# Minibinder design against ribonuclease VapC

The target was VapC from an unclassified Candidatus Bathyarchaeota, a member of a ribonuclease family known from toxin-antitoxin systems. The site was a largely helical surface, with nonpolar side chains bordered by charged residues and short loops.

Target sequence: MGTKPSLLDTTVFIAAAFPREKHHKEGRSIITSVEEGVLGEPVITDYILDEVVTFVRKKVGAAASIEILDAMANSPRLRLVIVESRHFEAGLQIFRTYEGLSFTDAISVAVMRDLGIEVIYSFDSDFDGIPGIVRLTTV

Starting binder sequence: MRRSAFRLLLILAMILLLQAPTEEEAEEVLDELDDEYDRLKRRVRRRAPYLSRREREELREALEEFKEELERLKESFRRRFRR

In silico complex, binder last:
Amino acid sequence: MGTKPSLLDTTVFIAAAFPREKHHKEGRSIITSVEEGVLGEPVITDYILDEVVTFVRKKVGAAASIEILDAMANSPRLRLVIVESRHFEAGLQIFRTYEGLSFTDAISVAVMRDLGIEVIYSFDSDFDGIPGIVRLTTV
Amino acid sequence: MRRSAFRLLLILAMILLLQAPTEEEAEEVLDELDDEYDRLKRRVRRRAPYLSRREREELREALEEFKEELERLKESFRRRFRR
Repeated sequence: MGTKPSLLDTTVFIAAAFPREKHHKEGRSIITSVEEGVLGEPVITDYILDEVVTFVRKKVGAAASIEILDAMANSPRLRLVIVESRHFEAGLQIFRTYEGLSFTDAISVAVMRDLGIEVIYSFDSDFDGIPGIVRLTTV
Repeated sequence: MRRSAFRLLLILAMILLLQAPTEEEAEEVLDELDDEYDRLKRRVRRRAPYLSRREREELREALEEFKEELERLKESFRRRFRR
């Protein structure tokens, strides 16, 4: 049963949206599971939303970027968490500690710790070294 | 306003199709999306005995909407390459 709380990383959305991505099929499968309700309401942060929407705008165009923004921000299957000062401060410390993480990744870890979330769906193996975090690539 | 279930999957499908440079590549993407729908439908069917009546009805309606929208996308992209 896939009801354990989780966070979805940028890489899942990008893999699902772009057919030449190495993890395209895995990304599509994760999003399908999200949409059918198997994962409950996995978390995305506004930093993750920013990365996905900005990348789609650059690679595909403005209209597509607005569509994905609305779909992600208004999805009944996603919990959008807006980064607050406490997440930012914790993320700075995580970013300084784990040199492989982007700043968005460090913020994601901070949000996960704040919410007691242990599972991240991500194709970025840099999460594998983070205590208390389990990275999954499949549901 | 929140959208129905599967809206994100549909928008990702649209984004995928927008990137196909040829009719052949678009048809490959459309086949992928048909296979995805068939797998999703089978998984929902297997879960149905474990769902409430409300949950079953909501998923059934969402799947019907998704299939209808997917067919509209397919037709739109086929016209693009035949004109």

The 83-residue binder laid its first helix across the site, with its second helix alongside. Each trial was compared with the parent sequence, meaning the best design up to that point. All structures and outcomes were computed, and none was confirmed by experiment.

## Trial 1: L8Y+R43K

L8Y+R43K was predicted to bind far more weakly. Binder L8, in the first helix, had rested against target I31, E35 and A71, while R43, in the second, had formed a salt bridge with target E36. The variant could not be placed reliably. Tyrosine may have been too bulky for the leucine's space, though the lysine could also have contributed.

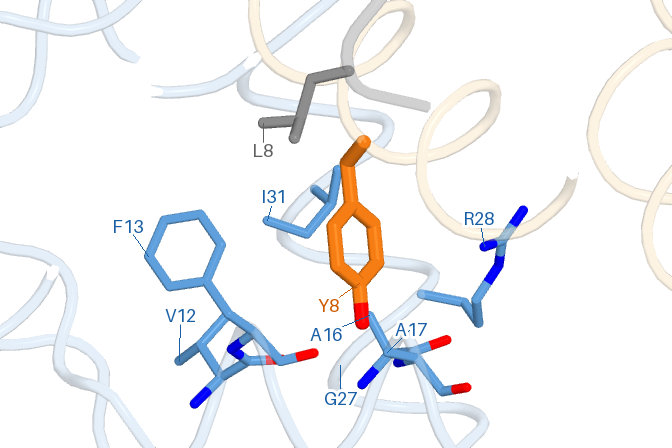
L8Y overlaid on the parent's pose near target F13, A16 and I31, with the old side chain gray, the new one orange and target residues blue. In every panel, a dashed line is a polar contact in that particular model; the discussion ignores those that don't recur across predictions.

## Trial 2: A5P+I11V

Predicted affinity increased with A5P+I11V, which became the parent sequence. In the binder's N-terminal loop, A5 had only grazed the target, whereas proline lay against target R77. The smaller V11 kept isoleucine's contacts with target E67, I68 and A71, and binder L8 now reached target F13 and I68. A stiffer loop or a better-seated helix could explain the gain.

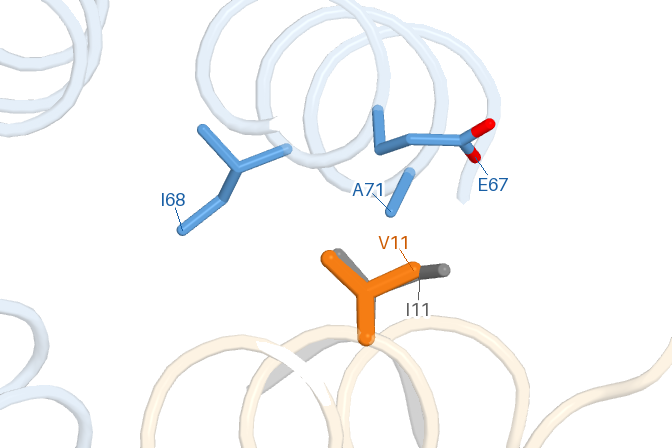
I11V beside target E67, I68 and A71.

## Trial 3: V11K+I15W

V11K+I15W sharply reduced predicted binding, and no dependable pose emerged. Both positions faced the target from the first helix, with V11 against target E67, I68 and A71, and I15 against target A17 and I68. Placing a charge or a large ring on this mostly nonpolar surface may have disrupted the fit.

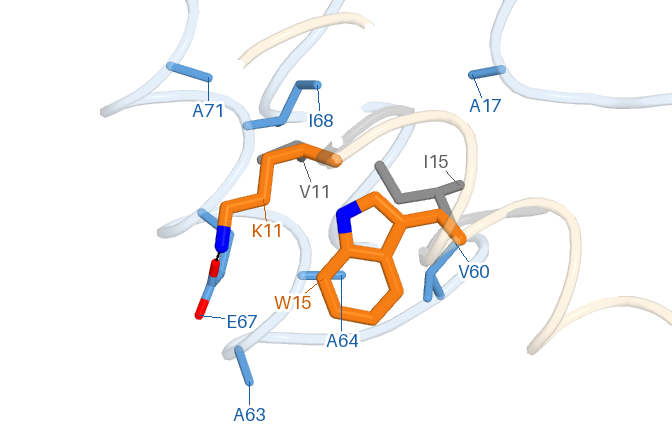
V11K+I15W with target A17, V60, E67, I68 and A71.

## Trial 4: F6P+L12R

With F6P+L12R, predicted affinity fell steeply. Binder F6 had leaned on target E35 and E36, and L12 had covered target A16, A17 and I31. The variant's position on the target was uncertain. Arginine probably suited that nonpolar patch poorly, and a second consecutive proline may have distorted the loop.

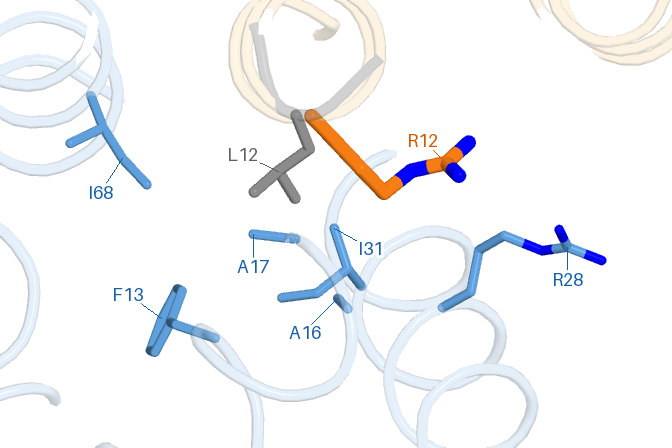
L12R near target A16, A17 and I31.

## Trial 5: L8I+L16R

L8I+L16R was predicted to bind more tightly and was carried forward. Binder I8 kept its backbone hydrogen bond to target E35 and its contact with A71, but exchanged target F13, I31 and I68 for M72 and L78. In the first helix, R16 retained leucine's contacts with target P19, H24 and R28, losing F18 and gaining A17.

Binder E25 also formed a salt bridge with target R20. Better packing may have outweighed the like charges of binder R16 and target R28, but the edits were not tested separately.

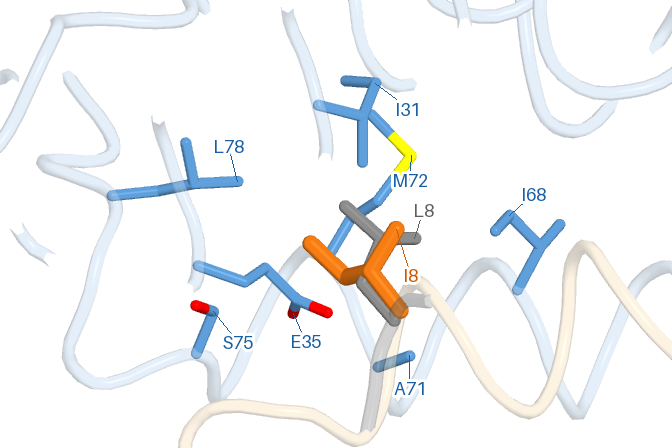
L8I among target I31, E35, A71, M72 and L78.

## Trial 6: R16Q+R43K

Predicted binding was greatly reduced by R16Q+R43K. Of arginine's partners, binder Q16 kept only target P19, and binder E32 lost its salt bridge to target R28. K43 preserved the bridge to target E36. The contacts therefore pointed toward the shorter, polar glutamine, without excluding an effect of the lysine.

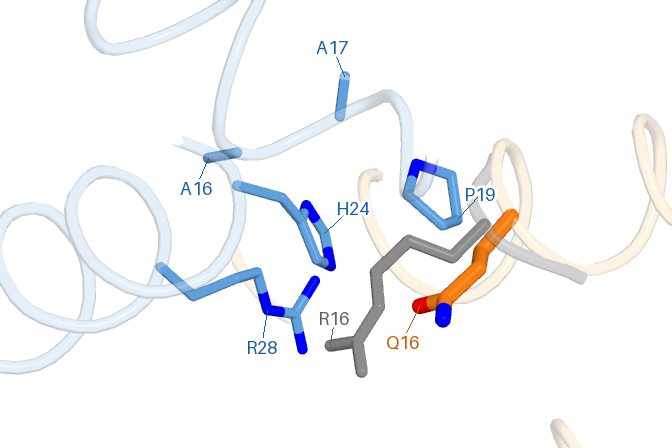
R16Q near target A17, P19, H24 and R28.

## Trial 7: R43N+E58W

R43N+E58W improved predicted binding, making it the new parent sequence. Binder N43 still touched target E36, though without a salt bridge. In the third helix, E58 had made no lasting contact, whereas tryptophan lay against target P76, a common pairing of aromatic and proline rings.

Binder R7 also regained a backbone hydrogen bond to target E35, and I8 reached target I31. These additions may have more than compensated for the lost bridge.

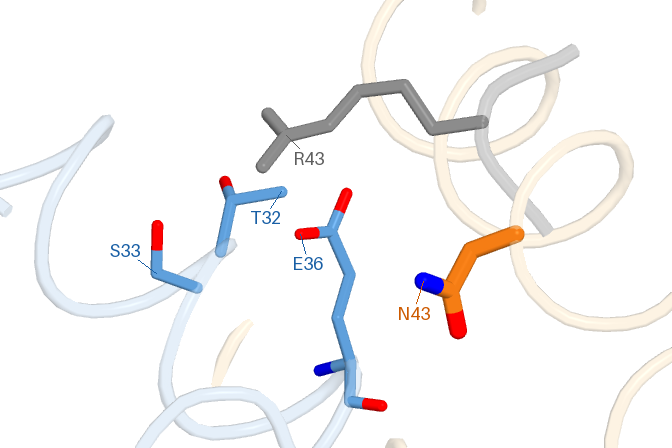
R43N beside target T32, S33 and E36.

## Trial 8: P21G+R54E

Predicted binding was essentially unchanged by P21G+R54E, so the parent sequence stayed. Binder position 21, in the loop after the first helix, and position 54, in the third helix, had no steady contact with the target before or after. That probably explained why added flexibility and a reversed charge were tolerated.

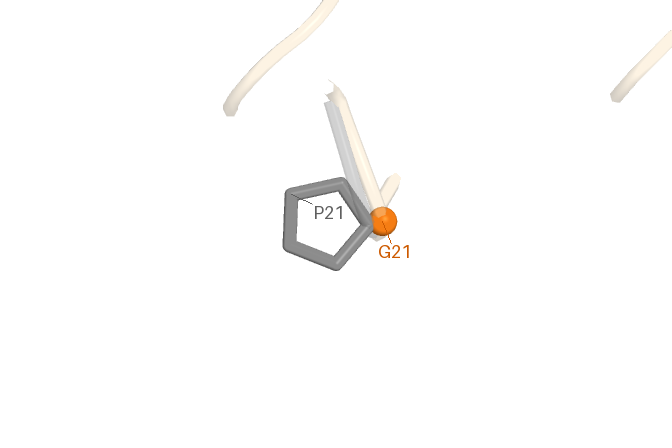
P21G, with no target residue close enough to be drawn.

## Trial 9: S4N+F6Y

S4N+F6Y left predicted affinity about level and was not kept. In the binder's loop, N4 only brushed target P76, as serine had, and Y6 rested on target E35 like phenylalanine. The added hydroxyl found no evident partner, and binder L40 lost contact with target E35 at no apparent cost.

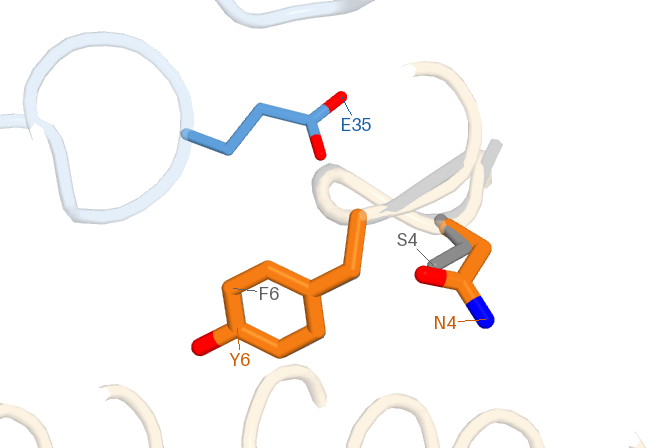
S4N+F6Y with target E35.

## Trial 10: R3F+P5V

The R3F+P5V variant was predicted to bind much more weakly. Binder F3 still met target N74, and V5 touched target P76 as well as R77. Further along, however, binder R7 lost its hydrogen bond to target E35, I8 left target I31, and V11 left target A71. The altered loop, now lacking proline's rigidity, may have unseated the start of the helix.

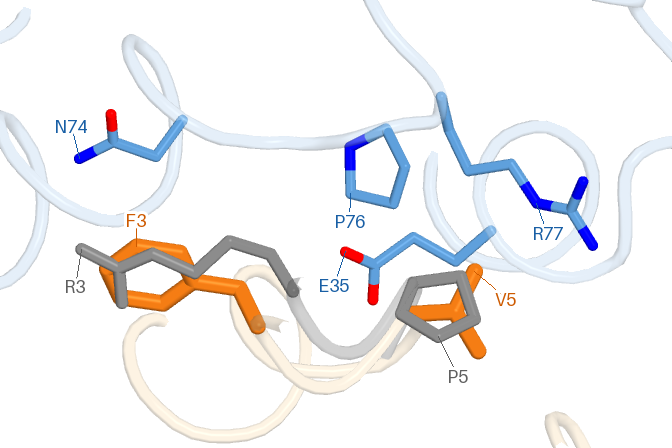
R3F+P5V near target E35, N74, P76 and R77.

## Trial 11: L12E+R16W

Predicted affinity decreased greatly with L12E+R16W. Binder E12 stayed on target A16 and A17 but lost I31, while W16 kept target P19, H24 and R28 but lost A17. Binder L18 and Q19 both drew away from target V60. A carboxylate on a nonpolar patch was a plausible cause, as was the bulk of tryptophan.

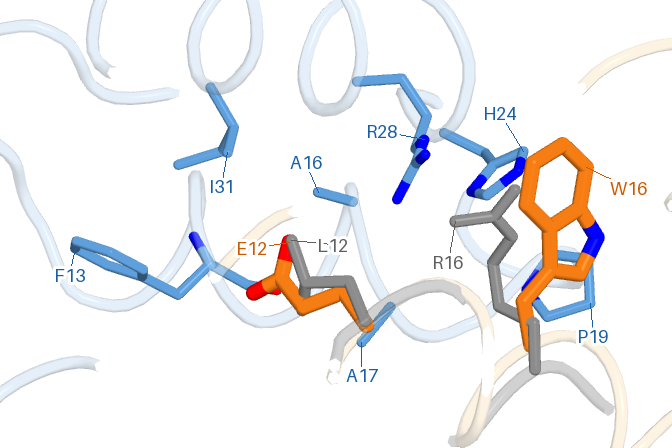
L12E+R16W with target A16, A17, P19, H24, R28 and I31.

## Trial 12: S4W+F6H

S4W+F6H reduced predicted binding. Binder W4 hardly engaged target P76 despite its size, while H6 added hydrogen bonding to target E35. Meanwhile, binder I8, L12 and Q19 lost contact with target I31, A16 and V60, respectively. The polar gain in the loop apparently did not repay the looser packing along the helix.

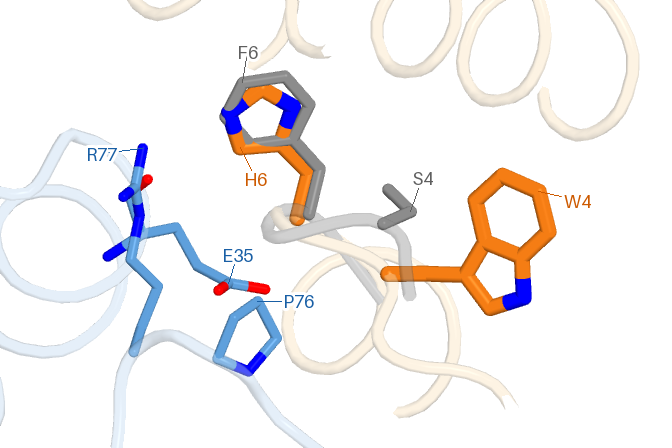
S4W+F6H near target E35, P76 and R77.

## Trial 13: F6Y+E36D

F6Y+E36D made no clear difference to predicted binding and was not adopted. Binder Y6 again rested on target E35. In the second helix, shortening binder E36 to aspartate removed its salt bridge to target R28, leaving only a glancing contact with target T32. That bridge seemed dispensable, perhaps because binder E32 also paired with target R28.

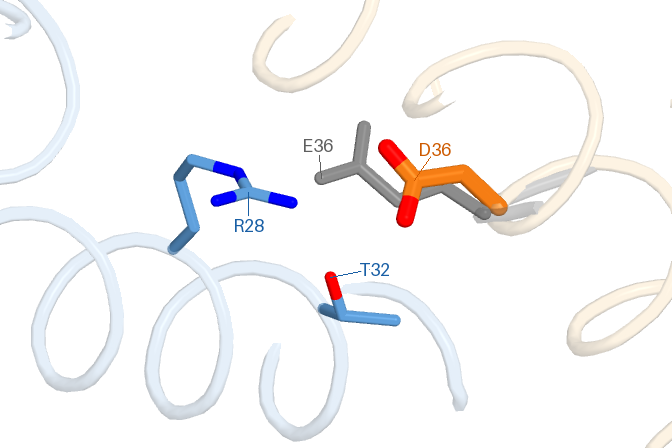
E36D near target R28 and T32.

## Trial 14: R7Q+M14K

With R7Q+M14K, predicted affinity held roughly steady, and the parent sequence remained. Binder Q7 kept the hydrogen bond to target E35, which used its backbone rather than its side chain. K14 replaced methionine's packing on target E67 with a salt bridge, while binder Q19 lost target V60. These changes may have been minor or may have cancelled out.

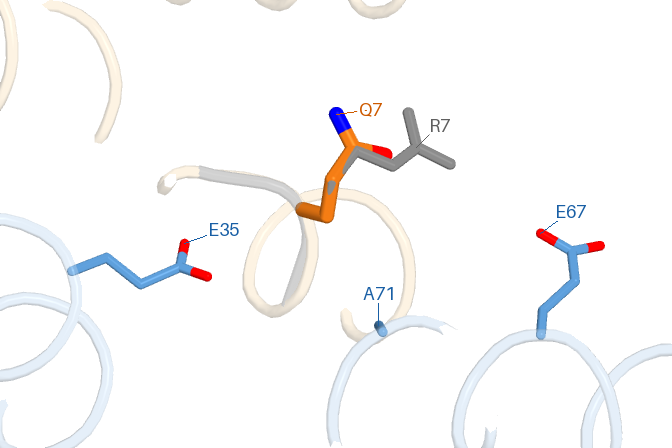
R7Q near target E35, E67 and A71.

## Trial 15: D35E+R45E

D35E+R45E was predicted to bind about as tightly as the parent sequence and was set aside. Both positions lay in the binder's second helix, and neither engaged the target consistently in either form, so a longer acid and a charge reversal probably had little to act on.

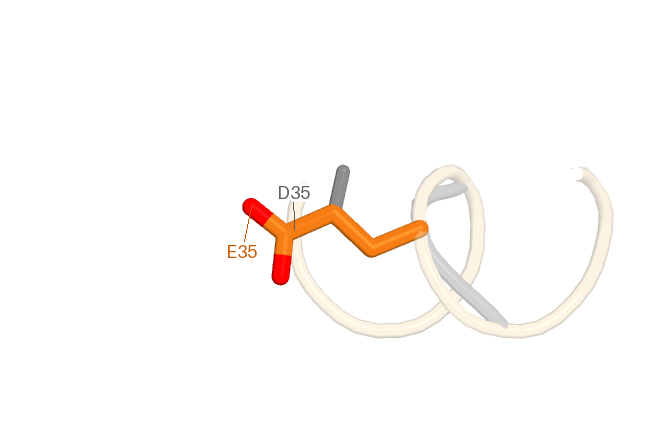
D35E, with no target residue near enough to appear.

## Trial 16: R16M+W58E

R16M+W58E caused a large drop in predicted affinity. Binder M16 kept target P19, H24 and R28 but lost A17, and restoring glutamate at position 58 removed the contact with target P76. Binder R3, R7 and I8 also lost interactions with target N74, E35 and I31, respectively. Either edit, or both, may have loosened the interface.

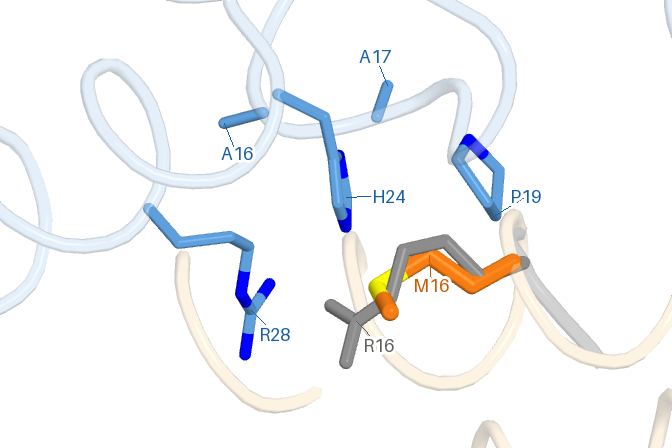
R16M near target A17, P19, H24 and R28.

## Final design

The best design came from trial 7 and carried A5P+L8I+I11V+L16R+R43N+E58W. It was predicted to bind far more tightly than the starting binder, with a confidently modelled interface.

Final binder sequence: MRRSPFRILLVLAMIRLLQAPTEEEAEEVLDELDDEYDRLKRNVRRRAPYLSRREREWLREALEEFKEELERLKESFRRRFRR

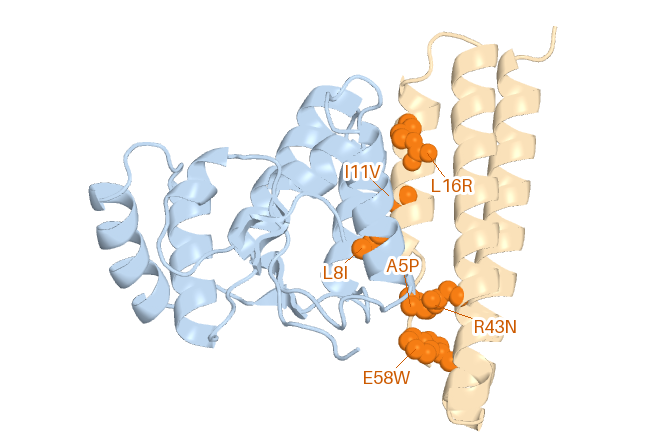
The final complex, with the target pale blue, the binder pale orange and side chains that differ from the start as orange spheres.

## What the target favored

Because edits came in pairs, preferences at single positions remained inferences. The predictions favored medium or small aliphatic side chains along the binder's first helix: I8 against target I31, A71, M72 and L78; V11 against target I68 and A71; L12 against target A16, A17 and I31; and I15 against target A17 and V56. The backbone of binder residues 7 to 9 hydrogen-bonded to target E35.

Around this core, the predictions favored arginine at binder position 16, spanning target A17, P19, H24 and R28, along with proline at 5 against target R77 and tryptophan at 58 against target P76. The salt bridges from binder positions 36 and 43 appeared dispensable, and edits away from the interface changed little.

The predictions argued against large rings at binder positions 8 and 15, charges at 11 and 12, replacing R16 with glutamine, tryptophan or methionine, and loop edits that disturbed the first helix's packing.